Nanobody edits against TonB from Yersiniaceae

Target, the TonB protein (possibly a single domain of it): MFKPLMLSIALALCACTASNAPQGPKPKPISRLNPNYPVYAVDNKIEGYVKLRYDVGADGKVSEVRILDAQPRGLFEDKVIAAMAQWRFEKNQPYKDVDMTVRFKMASAEML

Starting nanobody, numbered sequentially along the chain and not by an antibody scheme: EVQLVESGGGLVQAGGSLRLSCVASGIPKLDPFMAWYRQPPGNERDWVATILGDLIAYADSVKGRFTVSRDNAKNTLYLQMNSLEPEDTATYYCWDNKRKIWGQGTLVTVSS

Structure prediction before any mutation:
């Protein structure tokens, strides 16, 4: 009966394949406030969206955001970023590439 | 008087690199919420990247090629641009979100 197996062998390969492995579970959100609606957009009844992908670090904070698309461009992005800077997640559960669309409809934003 | 002064633009071959600097004067330190924009010739100004405290956000078109950083001791915001493409040709502007102030811009030309 081998101690698995020498395992070691298993380990060796496990270490080598970690770079392509699926991630663990997404961290649970502790708080996620909605973005504020830009005043200019409210006044002019402009609706739109920001499609993005984001990472959560081991410290439970959003570490990077990648905006894939925004309509209209230049109007909603900084409100979304400002909200995400305040989001908090459980620590020690880093996760990359969470997809999200923030929709700005009427006088509110919805995260999907 | 608060001013933002960009530098580091110039002519570079496709695949090359440039580092842009934005130095703030008239304030004791950079605002936590700073951004880079660019205006291609004959086009509207486009958002490139934002830094807000520890959070960094990128337009999808520059992700993996451009890196934002700051040096608070020098009141300087940086944009490291790698793997430049002709489509990156634009005047690059630094933006202070709190004060709503643009820099003068620095021209980047990427030749094929």
């Amino acid at each position: 009966m081998f101690k698995p197996l020498m395992l070691s062998i298993a380990l060796a390969l496990c270490a080598c394949t970690a770079s392509n492995a699926p991630q663990g579970p997404k961290p649970k959100p502790i708080s996620r406030l909605n973005p504020n609606y830009p005043v200019y957009a409210v006044d002019n009844k402009i609706e739109g969206y920001v499609k993005l992908r984001y990472d959560v670090g081991a410290d439970g904070k959003v570490s990077e955001v990648r905006i894939l698309d925004a309509q209209p461009r230049g109007l909603f992005e900084d409100k979304v970023i400002a909200a995400m800077a305040q989001w908090r997640f459980e620590k020690n559960q880093p996760y990359k590439d969470v997809d999200m669309t923030v929709r700005f409809k009427m006088a509110s934003a919805e995260m999907l | 008087e608060v001013q933002l002064v960009e530098s580091g633009g110039g002519l570079v071959q496709a695949g090359g690199s440039l580092r842009l600097s934005c130095v703030a004067s008239g304030i004791p330190k950079l605002d936590p919420f700073m951004a880079w924009y660019r205006q291609p010739p004959g086009n509207e100004r486009d958002w490139v990247a934002t830094i807000l405290g520890d959070l960094i956000a990128y337009a999808d078109s520059v992700k993996g090629r451009f890196t934002v950083s700051r040096d608070n001791a020098k009141n300087t915001l940086y944009l490291q641009m790698n793997s430049l493409e002709p489509e990156d040709t634009a005047t690059y502007y630094c933006w202070d979100n709190k004060r709503k102030i643009w820099g003068q811009g620095t021209l980047v030309t990427v030749s094929s």

All structures and binding effects described here are predicted by computation, and none has been measured in a laboratory.

1. The edit L52V shortens a side chain in the binder's CDR2, where Leu52 rests against Ile81 and Ala85 on a target helix. It is predicted to render the binder less potent at binding the target, so the starting design remains the parent sequence, the best design so far. Val52 keeps Ala85 but loses Ile81, while binder Leu55 picks up target Ser63 and Glu64. Valine is a carbon shorter and branches next to the backbone, so it probably cannot cover the helix as leucine does.

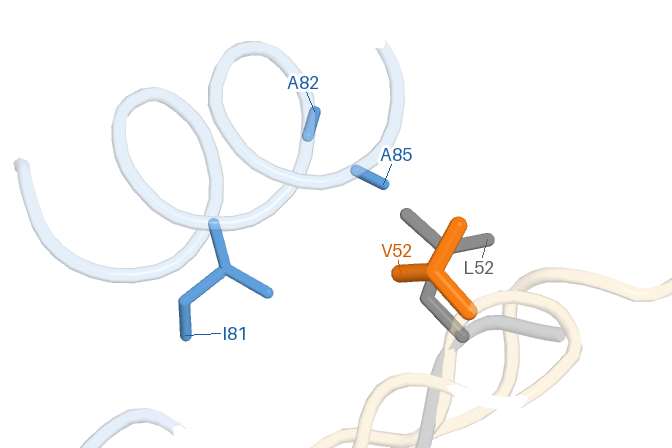
Close-up of L52V near target Ile81, Ala82 and Ala85, with the old side chain in gray, the new one in orange and the target's residues in blue. Here and below, any dashes link polar atoms that lie close in one sampled model; the text goes by what most predictions agree on, which may be fewer bonds.

2. L55Y puts an aromatic ring at another CDR2 position. Binder Leu55 fills a hydrophobic patch between the target's Val62, strand residue Val65 and helix residues Met84 and Ala85. The variant is expected to show weaker binding than the parent sequence and is set aside. The binder docks differently, with Tyr55 against target Tyr40 and Leu75 and hydrogen-bonded to the backbone of Gly74. The change of pose suggests that the original patch does not readily accept a large ring with a polar tip.

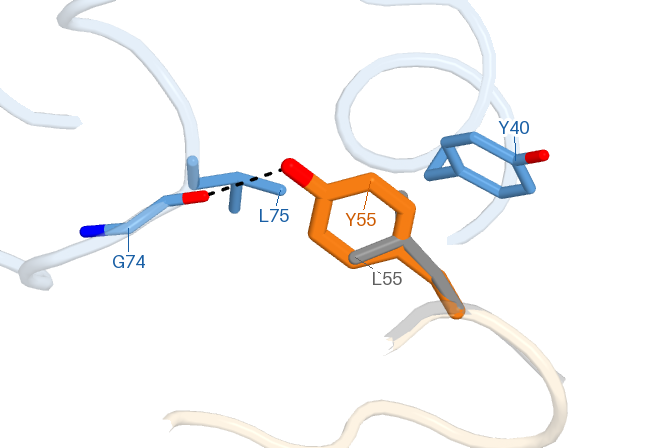
L55Y near target Tyr40, Gly74 and Leu75, with the old binder laid onto the new pose.

3. L55I replaces the same binder leucine, which touches target Val62, Val65, Met84 and Ala85, with its isomer. Here the edit lowers predicted binding, and Leu55 stays. Ile55 holds the other contacts but no longer reaches Val65. Since size and hydrophobicity hardly change, the likely cause is shape: moving the branch toward the backbone leaves part of the patch uncovered.

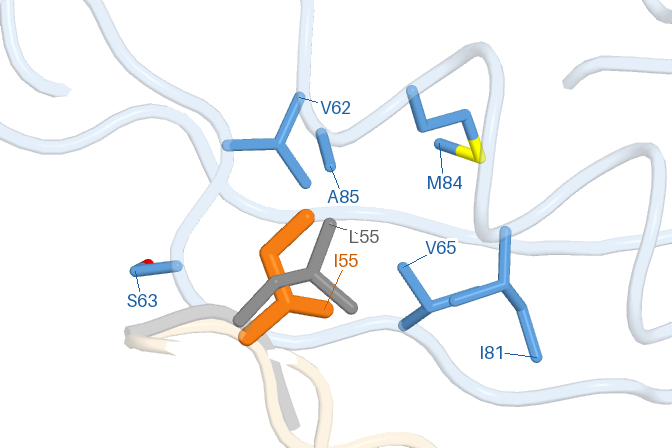
L55I among target Val62, Ser63, Val65, Ile81, Met84 and Ala85.

4. F33Y adds a hydroxyl to the binder's Phe33, a CDR1 residue whose ring lies against Asp78 and Ala82 of the target helix. The edit is predicted to improve binding, and this variant becomes the parent sequence. In its model Tyr33 only grazes Asp78, so the contacts do not explain the gain. One possibility is that a ring able to form hydrogen bonds is better suited to this polar part of the helix.

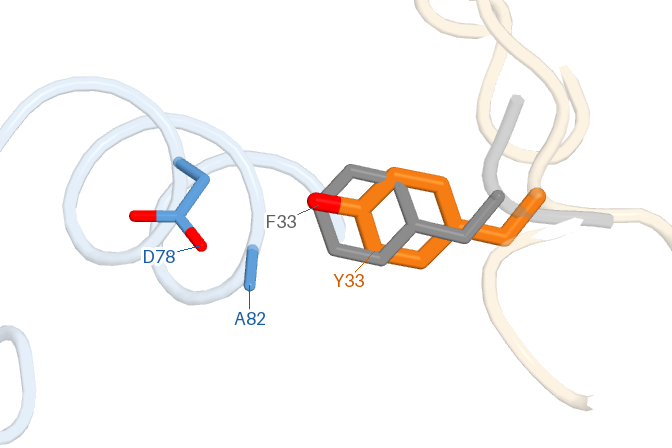
F33Y beside target Asp78 and Ala82.

5. D54G removes the side chain of the binder's Asp54, a CDR2 residue that sits near the like charge of target Asp59. The modelled interaction keeps roughly the strength of the parent sequence, which is retained. Gly54 just brushes target Val62 and Ser63. Losing the charge should relieve any repulsion, but that repulsion may be weak to begin with, or the added flexibility of glycine may offset the benefit.

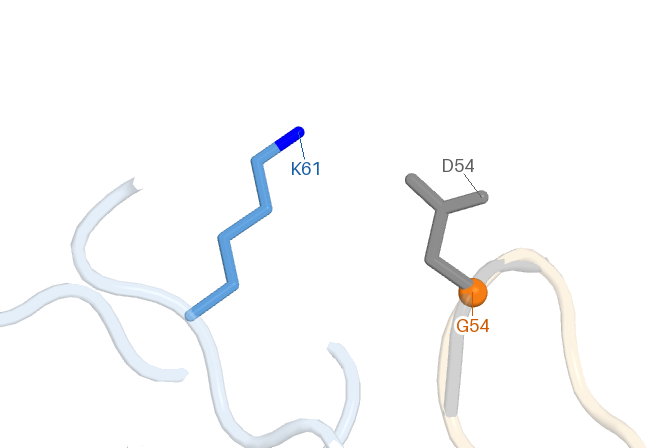
D54G with target Lys61 nearby.

6. L52W brings the largest side chain to the binder's Leu52, which in the current parent sequence contacts target Ala85. It is predicted to render the binder far less potent at binding the target, and is not kept. Trp52 touches both Ala82 and Ala85, so broader contact is not enough. The rigid indole is probably too bulky to settle against the helix without disturbing the fit of its neighbors.

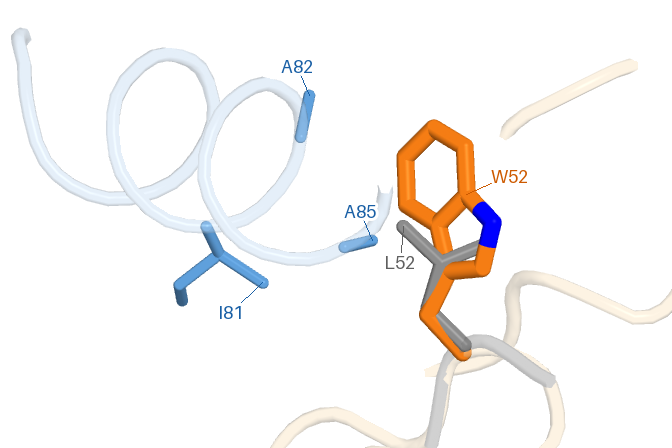
L52W against target Ile81, Ala82 and Ala85.

7. L52N exchanges the same binder leucine, resting on target Ala85, for a polar residue of similar size. The variant is predicted to show much weaker binding than the parent sequence, and it is dropped. No reliable docking arrangement emerges, so there are no new contacts to read. The likely problem is that an amide gives up its hydrogen bonds to water and finds no replacements among the helix's nonpolar side chains.

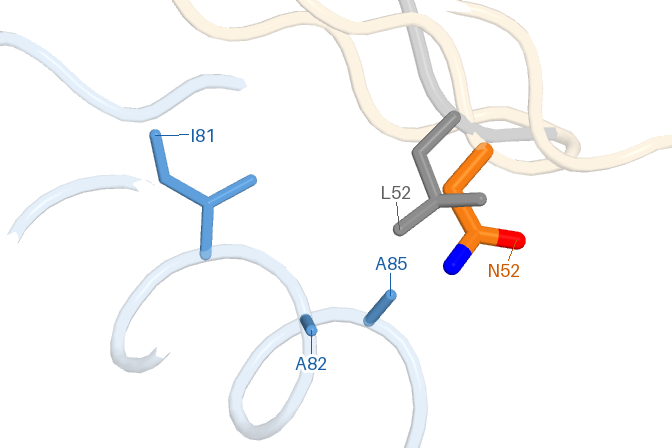
L52N shown with target Ile81, Ala82 and Ala85.

8. L55D places a negative charge where binder Leu55 meets target Val62, Val65, Met84 and Ala85. Here the edit sharply lowers computed binding, leaving the parent sequence unchanged. The model cannot place this variant on the target with confidence. Burying a carboxylate among nonpolar residues is costly, and together with the tyrosine and isoleucine results this suggests that the patch needs both the hydrophobicity and the shape of leucine.

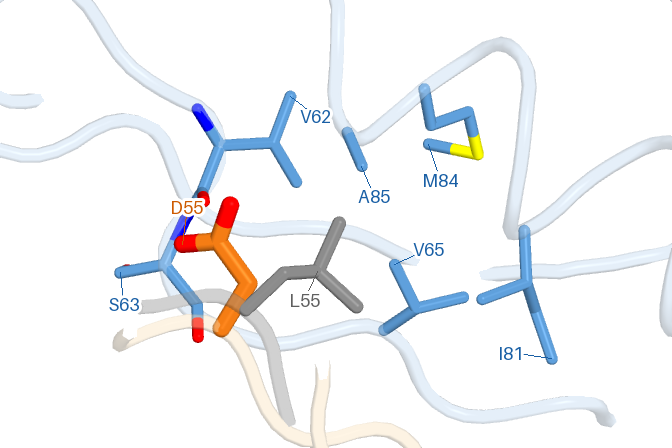
L55D laid onto the parent sequence's pose, among target Val62, Ser63, Val65, Ile81, Met84 and Ala85.

9. I56L shifts the branch point of the binder's Ile56, a CDR2 residue whose backbone forms hydrogen bonds with the backbone of target strand residues Ser63 and Val65. The edit is expected to improve binding, and the parent sequence now carries both F33Y and I56L. Leu56 keeps the same hydrogen bonds, and binder Leu52 regains contact with target Ile81. The benefit may therefore be indirect, with leucine letting CDR2 seat a little better against the helix.

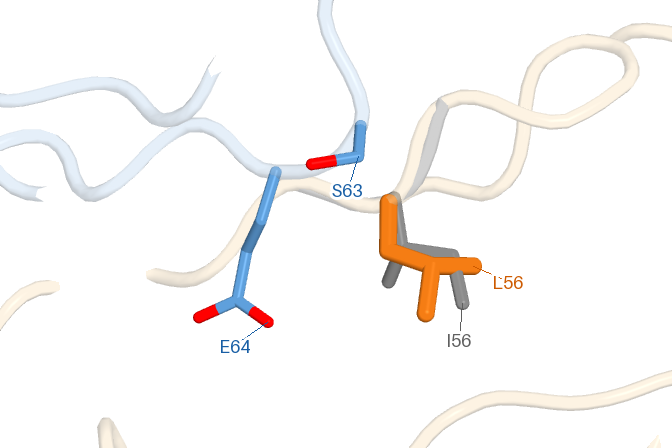
I56L beside target Ser63 and Glu64.

10. T50L makes the binder's Thr50, a CDR2 residue in contact with target Ile81, larger and more hydrophobic. The predicted interaction loses a great deal of strength against the parent sequence, so threonine stays. Leu50 still touches Ile81, but binder Leu52 no longer does. The longer side chain seems to crowd its neighbor off the helix, which shows that a hydrophobic target residue does not always leave room for a bigger partner.

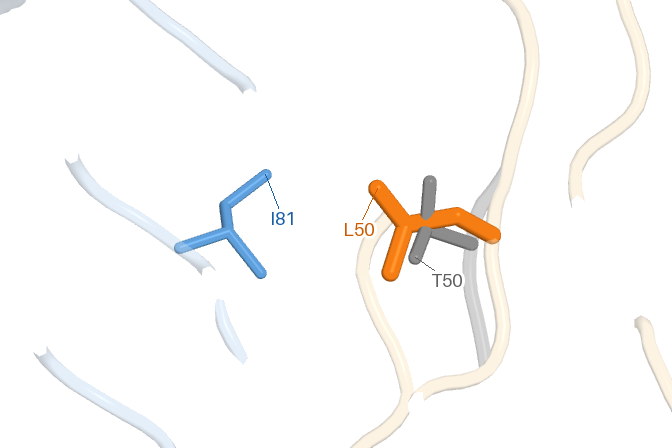
T50L against target Ile81.

11. D54G is now made on the parent sequence that includes Leu56, where binder Asp54 only skims target Ser63. It renders the binder neither more nor less potent in predicted binding and is not adopted. Gly54 has the same marginal contact with Ser63. Similar results on both backgrounds suggest that this side chain lies at the rim of the interface and contributes little.

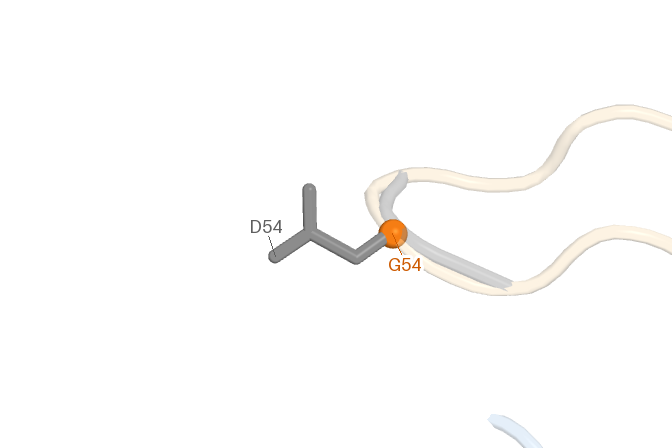
D54G, with no target residue close enough to be drawn.

12. P32E swaps the binder's Pro32, which has no consistent contact with the target, for a flexible acidic residue in CDR1. The variant is expected to show binding on par with the parent sequence, and proline is kept. Glu32 finds no lasting partner either. Although the position is next to binder Tyr33, the interface appears to depend little on the proline's rigidity.

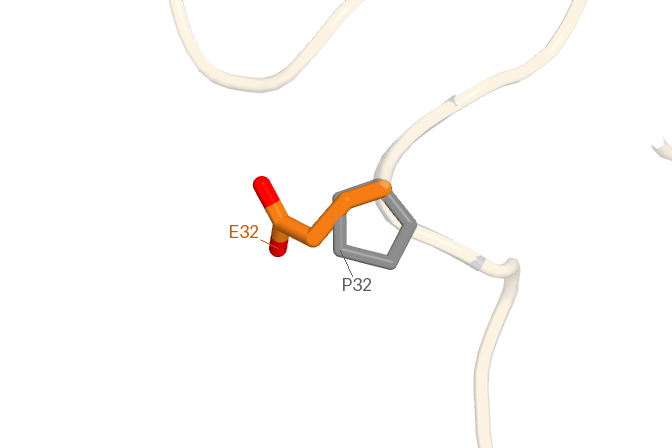
P32E, with no target residue near enough to show.

13. D31L replaces a charge with a hydrophobic group at the binder's Asp31, another CDR1 residue without a stable target contact. Here the edit keeps computed binding about steady, and the parent sequence stands. Leu31 also fails to engage the target. A nonpolar side chain helps chiefly when it is buried against something, and this one seems to have no target surface within reach.

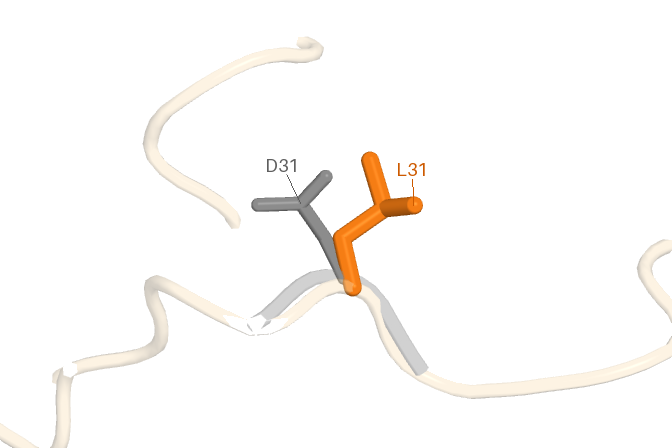
D31L, with no target residue within drawing range.

14. K98D reverses the charge of the binder's Lys98, a CDR3 residue that makes no persistent contact with the target. The edit is predicted to make little difference to binding and is not carried forward. Asp98 likewise stays clear of the target. Tolerance of a full charge reversal fits a pose in which CDR2 and the nearby framework, rather than CDR3, do most of the work.

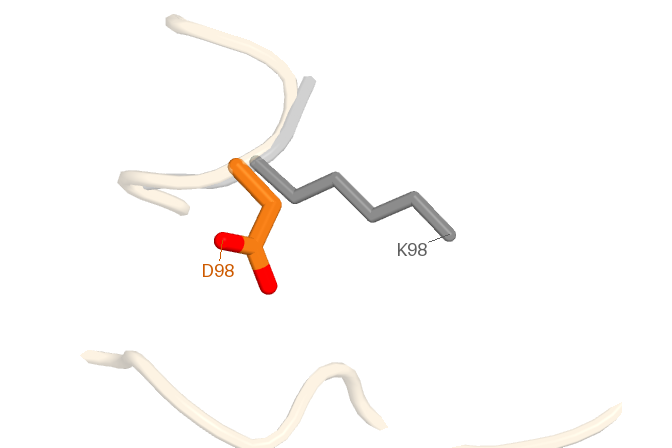
K98D, with no target residue close enough to appear.

15. A57L enlarges the binder's Ala57 in CDR2, whose methyl group sits between Val65 on the target strand and Ile81 on the helix. The interaction made by this variant is predicted to lose much of its strength against the parent sequence, and alanine remains. The variant yields no trustworthy pose. Leucine probably overfills the space, and because binder residues 56 and 58 both pair with the target's backbone, extra bulk between them could pry those hydrogen bonds apart.

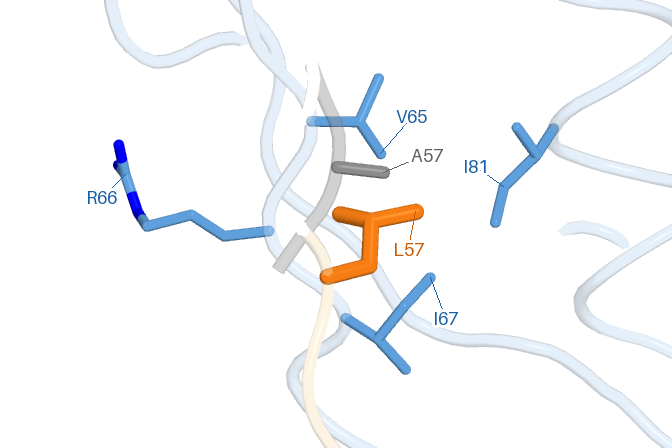
A57L shown with target Val65, Arg66, Ile67 and Ile81.

16. Y58F removes the hydroxyl from the binder's Tyr58, a CDR2 residue that leans on target Glu64 and forms backbone-to-backbone hydrogen bonds with Val65 and Ile67. It is predicted to render the binder neither more nor less potent at binding the target, so tyrosine is retained. Phe58 preserves all of these contacts. The hydroxyl looks dispensable, as would be expected if the ring and the backbone supply the interaction.

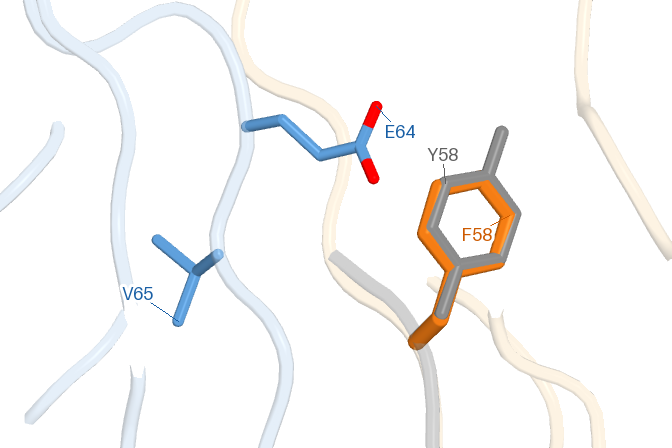
Y58F beside target Glu64 and Val65.

17. Y58W substitutes a fused ring system for the same binder tyrosine, which rests on target Glu64 and pairs with the backbone at Val65 and Ile67. The variant is expected to show far weaker binding than the parent sequence and is discarded. Trp58 has the same partners and hydrogen bonds, so the contacts do not account for the drop. Given that phenylalanine is tolerated, the wider indole may strain the fit along the strand.

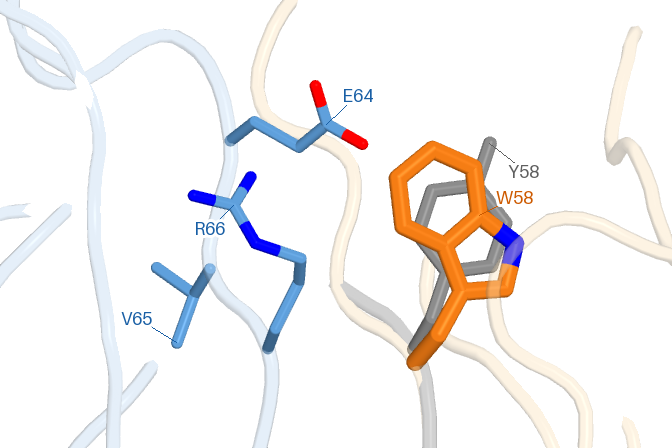
Y58W beside target Glu64, Val65 and Arg66.

18. L52N is made on the parent sequence containing Leu56, where binder Leu52 spans target Ile81, Ala82 and Ala85. Here the edit greatly lowers predicted binding, and leucine stays. This time a pose is obtained, in which Asn52 touches only Ala85 and binder Asp54 lies near the like-charged target Asp59. The lost hydrophobic coverage is the likelier cause, since removing Asp54's charge has little effect in the D54G variants.

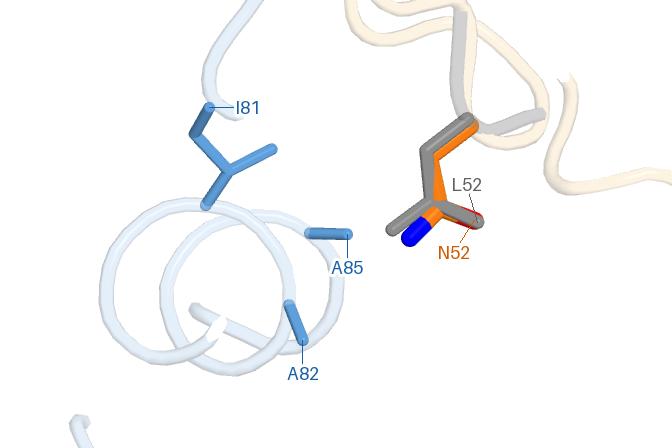
L52N on the Leu56 background, near target Ile81, Ala82 and Ala85.

The best design overall is variant 9, which carries F33Y and I56L: EVQLVESGGGLVQAGGSLRLSCVASGIPKLDPYMAWYRQPPGNERDWVATILGDLLAYADSVKGRFTVSRDNAKNTLYLQMNSLEPEDTATYYCWDNKRKIWGQGTLVTVSS

It is predicted to bind far better than the starting design, and its interface is modelled with confidence. In this final model, binder Tyr33 forms a hydrogen bond to the backbone of target Asp78, a plausible reason for the earlier gain from its hydroxyl.

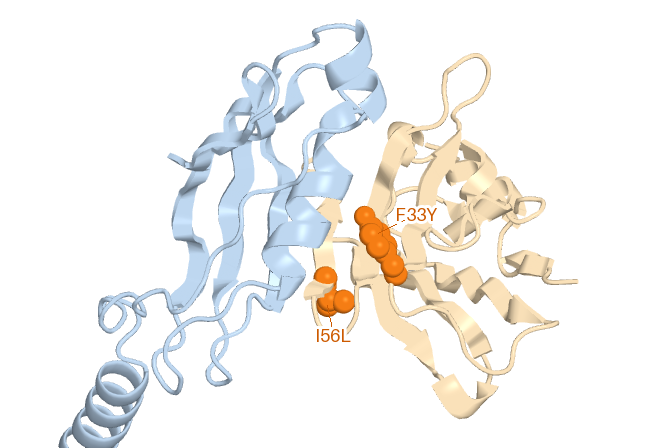
The whole final complex, with the target in pale blue, the binder in pale orange and the side chains that differ from the start as orange spheres.

The predictions favor a binder that pairs with the target's strand from Ser63 to Ile67 while covering the hydrophobic surface between that strand and the helix. Binder residues 56, 58 and 60 supply the backbone hydrogen bonds, with leucine preferred to isoleucine at 56 and either tyrosine or phenylalanine accepted at 58. In the framework, Trp47 rests on target Ile67 and Ile81, Asp46 forms a salt bridge with target Arg73, and Lys63 lies against target Arg66 near the like-charged Arg53. These framework positions are never edited, so their preferences are unknown.

The nonpolar contacts appear to need a close match in shape. The models favor leucine at binder position 52, over target Ile81, Ala82 and Ala85, and at 55, against target Val62, Val65, Met84 and Ala85. They also favor the compact Thr50 and Ala57 next to target Ile81, and tyrosine at 33 beside target Asp78. The edits tried at binder positions 31, 32, 54 and 98 change little. What the predictions argue against is leucine at 50 or 57, tryptophan at 52 or 58, and polar, charged, aromatic or beta-branched replacements for Leu52 and Leu55.